Shaping a nanobody against a Vibrio DUF2850 protein

The starting design is a 116-residue nanobody, modelled against a group of strands and their adjoining loops on a DUF2850 domain-containing protein from Vibrio. Every structure and binding effect described here is computed, and nothing has been measured.

Target sequence: MVHKSSALRSSRSRFLFVIPLAIVCVFGYFHQQSVDPRKVYGVWVEVDAPPYQSDTLELSSSGVVINNRLVSTSFEFDGKQVTIITGEGATVYVVTGPFDSPRLKRIVPVSPIKQFAKIMM

Starting nanobody: QVQLVESGGGLVQPGGRLRLSCAASGFTFDIHVMQWYRQSPGTERELVAAINDSGDIADYGDSVKGRFTISRDNAKTTVYLEMNSLKPEDTATYYCSADDDDGEYWGRGTQVTVSS

Numbering is sequential along each chain. The nanobody's Val33, Ala50 and Ile57 cover a greasy stretch of target strands that includes Val92, Val94 and Ile107, while its Leu47 and Asp59 meet the target loop around Val110. In CDR2, Asp53 hydrogen-bonds to target Gln81. In the acidic CDR3, Asp99 pairs with target Lys105, and Asp100 and Asp101 with target Lys80. The binder's Gln35 and Tyr37 also hydrogen-bond to that Lys105.

Each variant adds mutations to the running best, initially this design, and is compared with it.

What does D53S + D102K do in CDR2 and CDR3? Prediction: the variant is a poorer predicted binder and is set aside. Binder Asp53 bonds to target Gln81 but sits near the like-charged target Asp78, while binder Asp102 has no consistent partner. The variant cannot be placed reliably on the target, so there are no new contacts to read, and neither mutation can be singled out.

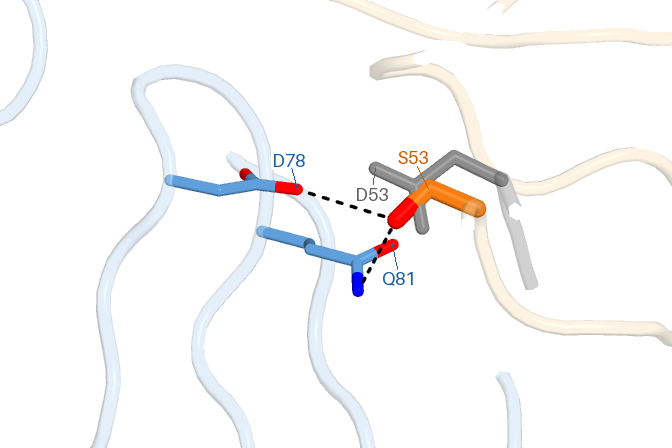
D53S beside target Asp78 and Gln81, with the old side chain gray, the new one orange and target residues blue. Throughout, dashed lines are the polar contacts of just the one model drawn; the description keeps to bonds found in a majority of the models.

How about D53Y on its own? Prediction: it scores far below the starting design, which stays. Tyrosine removes the negative charge near target Asp78, but puts a large ring where a short side chain bonded to target Gln81. The ring may not suit this arrangement of the loop, though the modelled complex is too uncertain to tell.

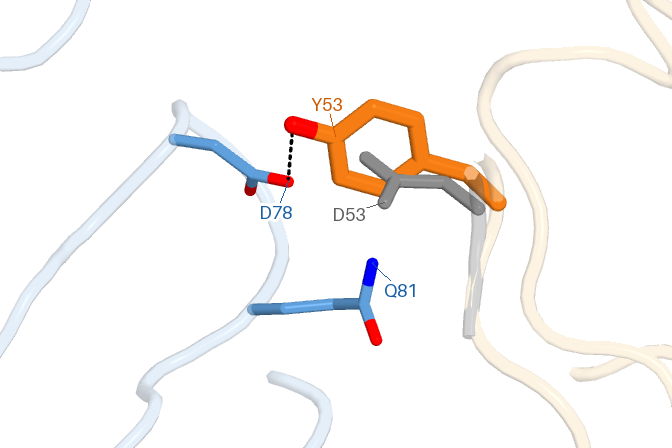
D53Y with target Asp78 and Gln81.

What comes of D53N + D59E, both in CDR2? Prediction: predicted affinity decreases sharply, and the pair is dropped. Asparagine is a neutral counterpart of binder Asp53. Glutamate lengthens binder Asp59, which lies along target Val108, Pro109 and Val110 and bonds to the backbone of the last. Extra length could spoil that fit, but no dependable binding mode emerges to confirm it.

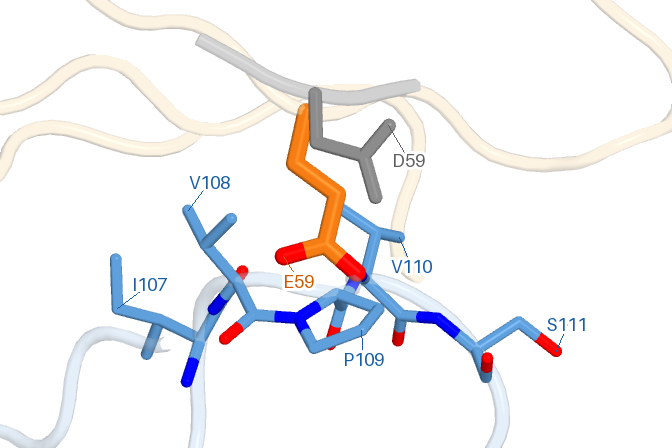
D59E, laid onto the earlier design's pose, with target Ile107, Val108, Pro109, Val110 and Ser111.

How does V33A + D99L fare, in CDR1 and CDR3? Prediction: it outperforms the starting design in silico and becomes the running best. Binder Asp99's salt bridge to target Lys105 gives way to a leucine resting against target Val94, Thr96 and Lys105. Binder Ala33 only grazes target Gln81, Val94 and Ile107, where valine sat snugly. The binder also loses Gln35's bond to target Lys105 and Leu47's contact with target Ile113. Leucine plausibly suits this surface, since even lysine has a greasy stem, but the two mutations share the credit.

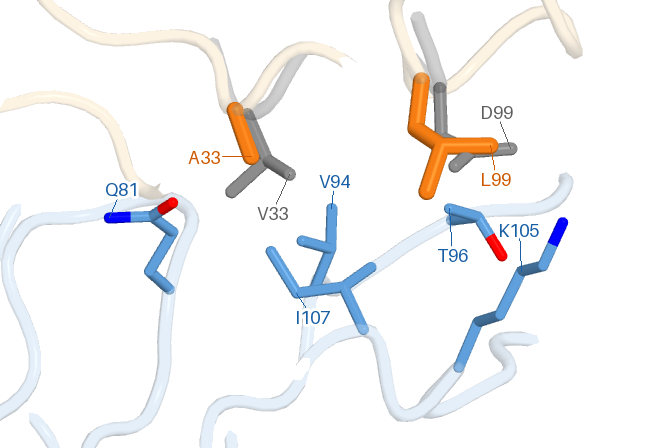
V33A + D99L with target Gln81, Val94, Thr96, Lys105 and Ile107.

What happens with N52S + E104M, in CDR2 and CDR3? Prediction: the variant is far inferior by the score and is not kept. In the running best, binder Asn52 brushes target Gln81, and binder Glu104 forms a salt bridge with target Lys105. Methionine cannot pair with a charge, and serine has less reach than asparagine. Either could matter, as the variant finds no trustworthy position on the target.

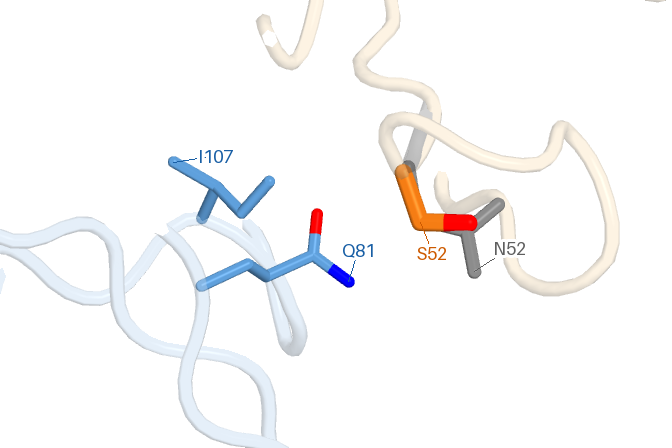
N52S with target Gln81 and Ile107.

And T28P + D53S, in CDR1 and CDR2? Prediction: predicted affinity increases, and both mutations are carried forward. Binder Ser53 keeps the hydrogen bonds to target Gln81 and adds one to target Asp78, so a likely repulsion becomes an attraction. Binder position 28 stays clear of the target, although proline could stiffen CDR1. D53S earlier fared worse with a different partner and background, so the gain cannot be assigned to serine alone.

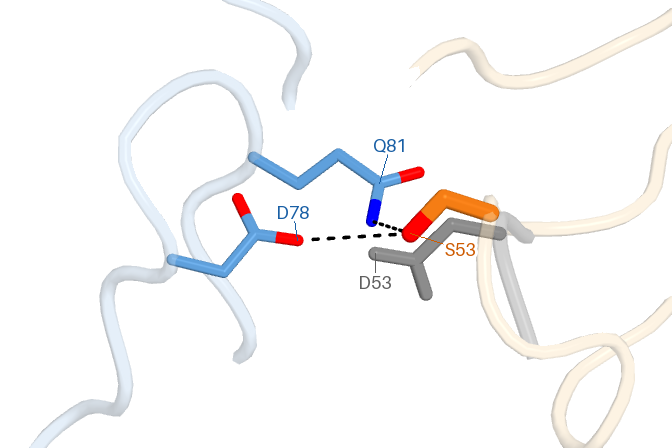
D53S with target Asp78 and Gln81.

What does F29S do in CDR1? Prediction: it is a much better predicted binder and takes over as the running best. Neither phenylalanine nor serine holds a contact with the target, yet the nanobody shifts. Its Asp30 now lies against target Lys80 in a salt bridge, and its His32 meets the same lysine. Meanwhile binder Ser53 lets go of target Gln81, and binder Ile57 of target Ala90. Phenylalanine here commonly anchors CDR1 in the nanobody's core, so removing it may free the loop to reach the target.

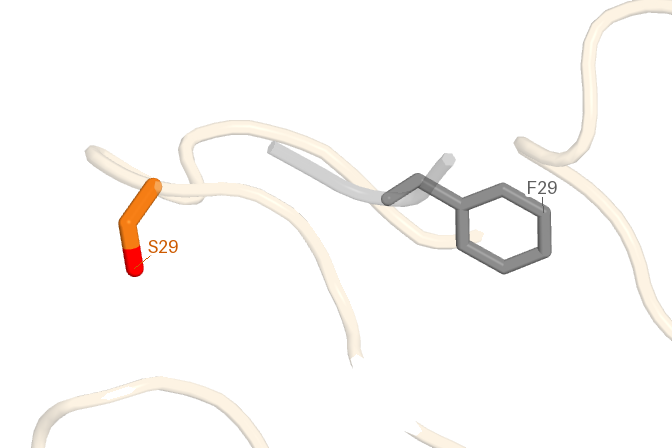
F29S, with the old binder laid onto the new pose and no target residue close enough to draw.

How does L99Q + D100S play out in CDR3? Prediction: it underperforms badly in silico, leaving the running best unchanged. Binder Leu99 covers target Val94, Thr96 and Lys105, and binder Asp100 now holds target Thr96 through its own backbone. Serine could keep such a bond, which makes the polar glutamine the likelier culprit. That remains a guess, because the variant's placement is unreliable.

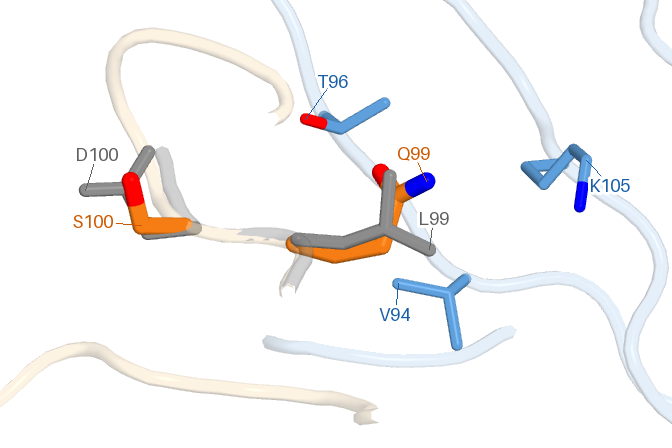
L99Q + D100S, laid onto the earlier design's pose, with target Val94, Thr96 and Lys105.

What about A33L in CDR1? Prediction: it scores far below the running best, so alanine stays. Binder Ala33 by now fits closely against target Val94 and Ile107. Leucine keeps both and reaches target Lys105 too, but its neighbours pay. Binder His32 loses its contact with target Val94 and its bond to the backbone of target Val95, and binder Asp30 no longer lies along target Lys80. The larger side chain appears to prop CDR1 away from the surface.

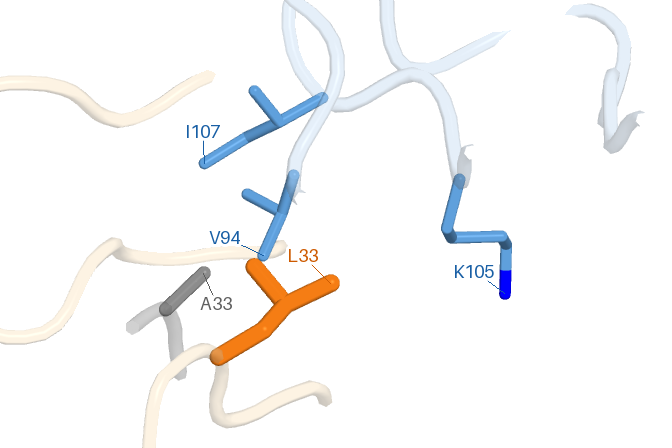
A33L with target Val94, Lys105 and Ile107.

Where does H32E + D100S, in CDR1 and CDR3, lead? Prediction: predicted affinity decreases, and neither mutation is kept. Binder Glu32 still touches target Lys80 and Val94 and forms a salt bridge with the lysine, but lacks histidine's bond to the Val95 backbone. Binder Ser100 preserves the backbone bond to target Thr96. Elsewhere, binder Glu104 pairs with target Lys105, while binder Asp30 and Ile57 lose target Lys80 and Val92 respectively. The new charge pairs seem not to repay what they displace.

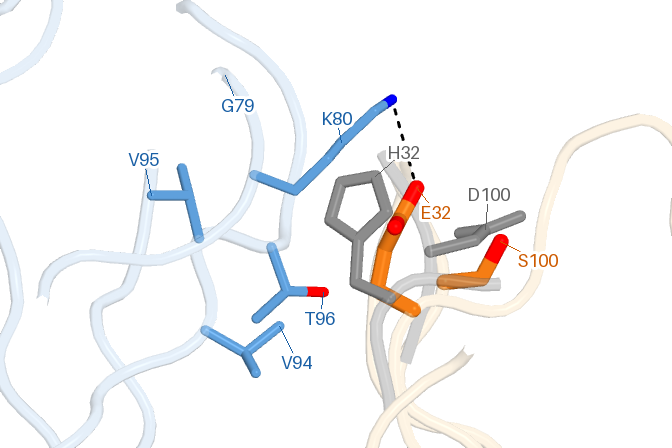
H32E + D100S with target Gly79, Lys80, Val94, Val95 and Thr96.

What is the effect of N52G in CDR2? Prediction: the variant is inferior by the score, and asparagine remains. Binder Asn52 now hydrogen-bonds to target Gln81, whereas glycine, with no side chain, only skims that residue and target Ile107. Binder Ala33 also slips off target Val94, suggesting that the asparagine helps seat the surrounding interface.

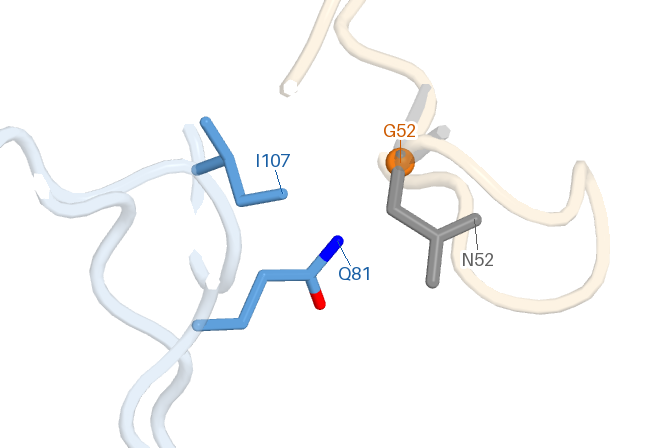
N52G with target Gln81 and Ile107.

How does CDR1 take D30E + A33F? Prediction: this is a much poorer predicted binder and is discarded. Glutamate keeps the charge that binder Asp30 offers target Lys80, on a longer arm. Phenylalanine puts a ring where binder Ala33 meets target Val94 and Ile107. No credible complex results. Crowding at position 33 would agree with the leucine variant, though the glutamate may contribute.

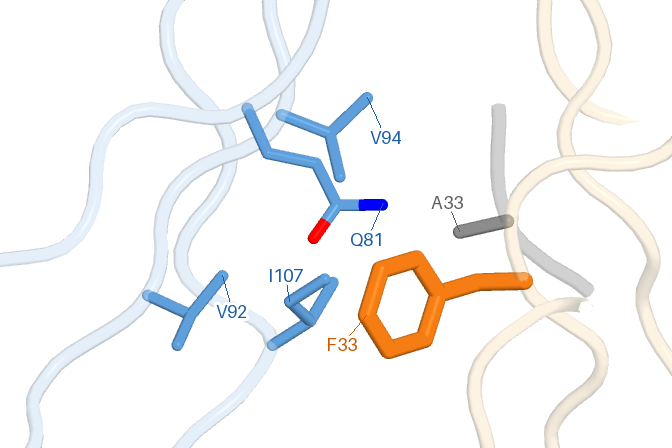
A33F with target Gln81, Val92, Val94 and Ile107.

What does N52F bring to CDR2? Prediction: it scores far below the running best and is not adopted. Phenylalanine cannot make binder Asn52's hydrogen bond to target Gln81, and it needs much more room. The variant has no well-defined placement, so a clash is only an inference, but it would explain a larger loss than glycine caused.

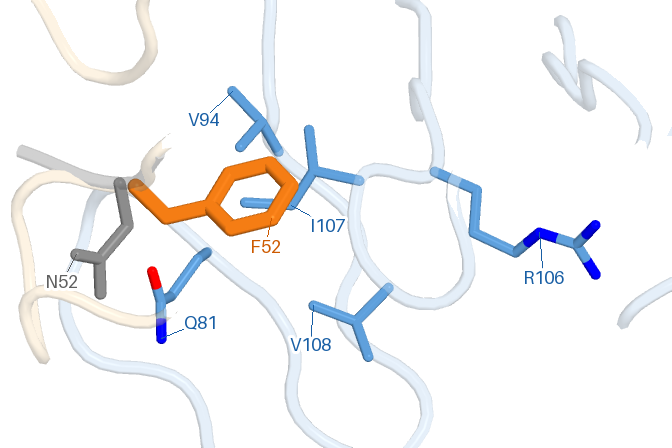
N52F, laid onto the earlier design's pose, with target Gln81, Val94, Arg106, Ile107 and Val108.

And S53G, next door? Prediction: predicted affinity is essentially unchanged, and serine stays. Since the nanobody shifted, its Ser53 has made only glancing contact with target Lys80. Glycine makes no lasting contact, so there seems to have been little to lose.

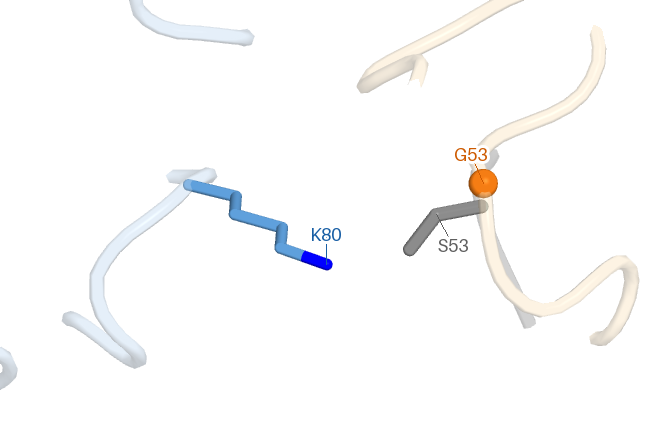
S53G with target Lys80.

What follows from D30W + H32Y in CDR1? Prediction: the variant underperforms by a wide margin in silico and is set aside. Binder Trp30 leaves the target, giving up the salt bridge to Lys80. Binder Tyr32 just grazes that lysine and loses histidine's hold on target Val94 and Val95. The binder's Ile31 picks up target Lys80 and its Ser53 bonds to target Gln81 again, but its Ala33 leaves target Val94 and Ile107, and its Gln35 loses a bond to target Lys105. Together the two rings seem to unseat the loop.

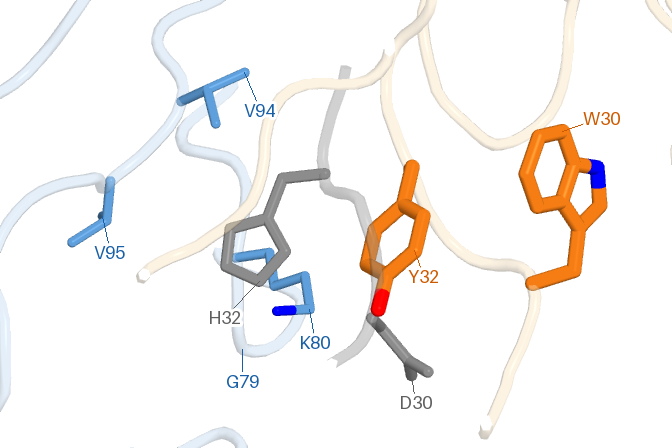
D30W + H32Y with target Gly79, Lys80, Val94 and Val95.

How does L99F do in CDR3? Prediction: predicted affinity falls steeply, so leucine is retained. Phenylalanine touches the same target residues, Val94, Thr96 and Lys105, while binder Gln35 loses its bond to that lysine. The contacts hardly explain so large a drop, and the flat ring may simply fit less well.

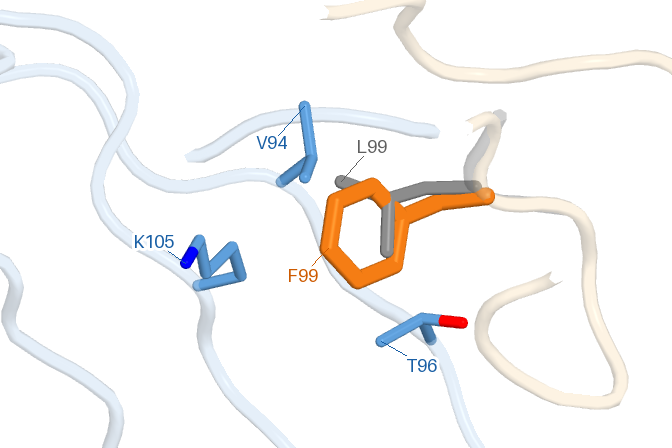
L99F with target Val94, Thr96 and Lys105.

What about N52D + S53D in CDR2? Prediction: it is a poorer predicted binder and is not carried forward. Binder Asp53 gains a salt bridge with target Lys80, but binder Asp52 loses the hydrogen bond to target Gln81, merely brushing it and target Ile107. The binder's Asp30 also fits less closely against target Lys80, and its Ile57 leaves target Val92. The added salt bridge apparently does not cover these losses.

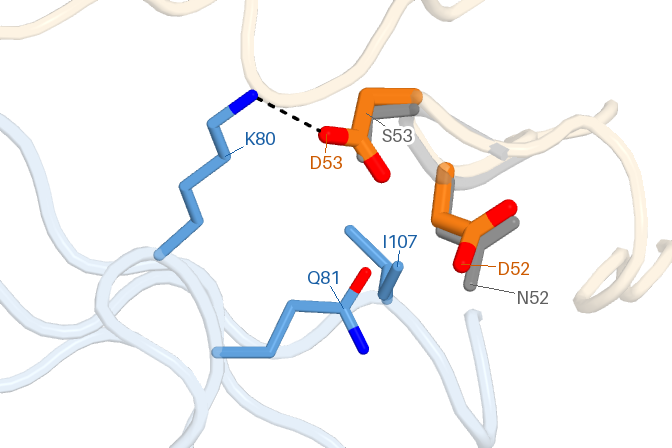
N52D + S53D with target Lys80, Gln81 and Ile107.

What does S53W do in CDR2? Prediction: it scores about level with the running best, which stays. Tryptophan leans on target Lys80, which serine only grazed, for no apparent benefit. Tyrosine was costly here in the starting design, so tolerance at this binder position probably depends on the surrounding loops and how the nanobody sits.

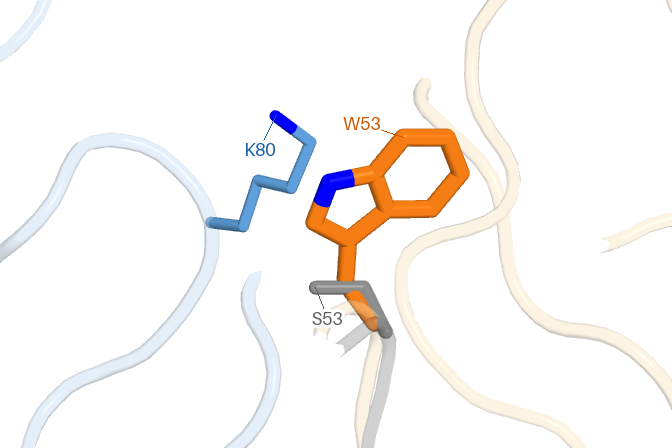
S53W with target Lys80.

The best design overall carries T28P + F29S + V33A + D53S + D99L. It is a much better predicted binder than the start, and its interface is modelled with confidence.

Final nanobody: QVQLVESGGGLVQPGGRLRLSCAASGFPSDIHAMQWYRQSPGTERELVAAINSSGDIADYGDSVKGRFTISRDNAKTTVYLEMNSLKPEDTATYYCSALDDDGEYWGRGTQVTVSS

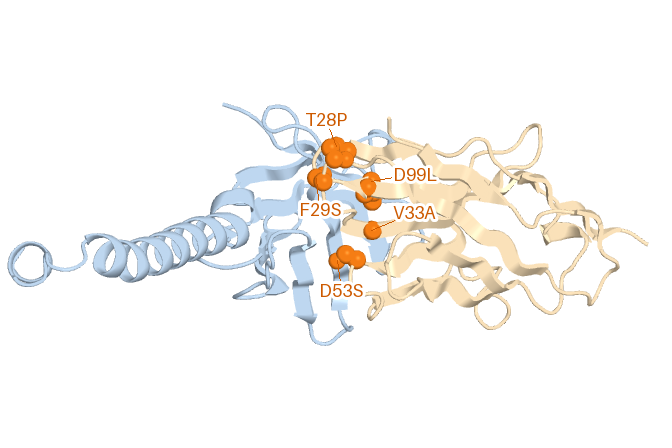
The whole final complex, with the target pale blue, the binder pale orange and side chains that differ from the start as orange spheres.

For this target, the predictions favor close, modestly sized hydrophobic side chains over the strands: alanine at binder position 33 against target Val94 and Ile107, and leucine at binder position 99 against target Val94, Thr96 and Lys105. Around them they favor well-placed polar groups, with binder Asp30 on target Lys80, His32 on the target's Val95 backbone, and Asn52 on target Gln81. Away from the contact surface they prefer serine to phenylalanine at binder position 29, while position 53 accepts glycine, serine or tryptophan in the final arrangement.

The remaining support is less well tested. Binder Gln35 and Tyr37 bond to target Lys105, and the backbone of binder residues 100, 101 and 103 bonds to target Thr96 and Gly97. The binder's Leu47, Ala50, Ile57 and Asp59 cover the target surface from Val92 and Ile107 to Val110 and Ile113.

The predictions argue against bulk at binder position 33, aromatic rings at 52 or 99 or at 30 and 32 together, and extra salt bridges that come at the expense of existing hydrogen bonds and close fit.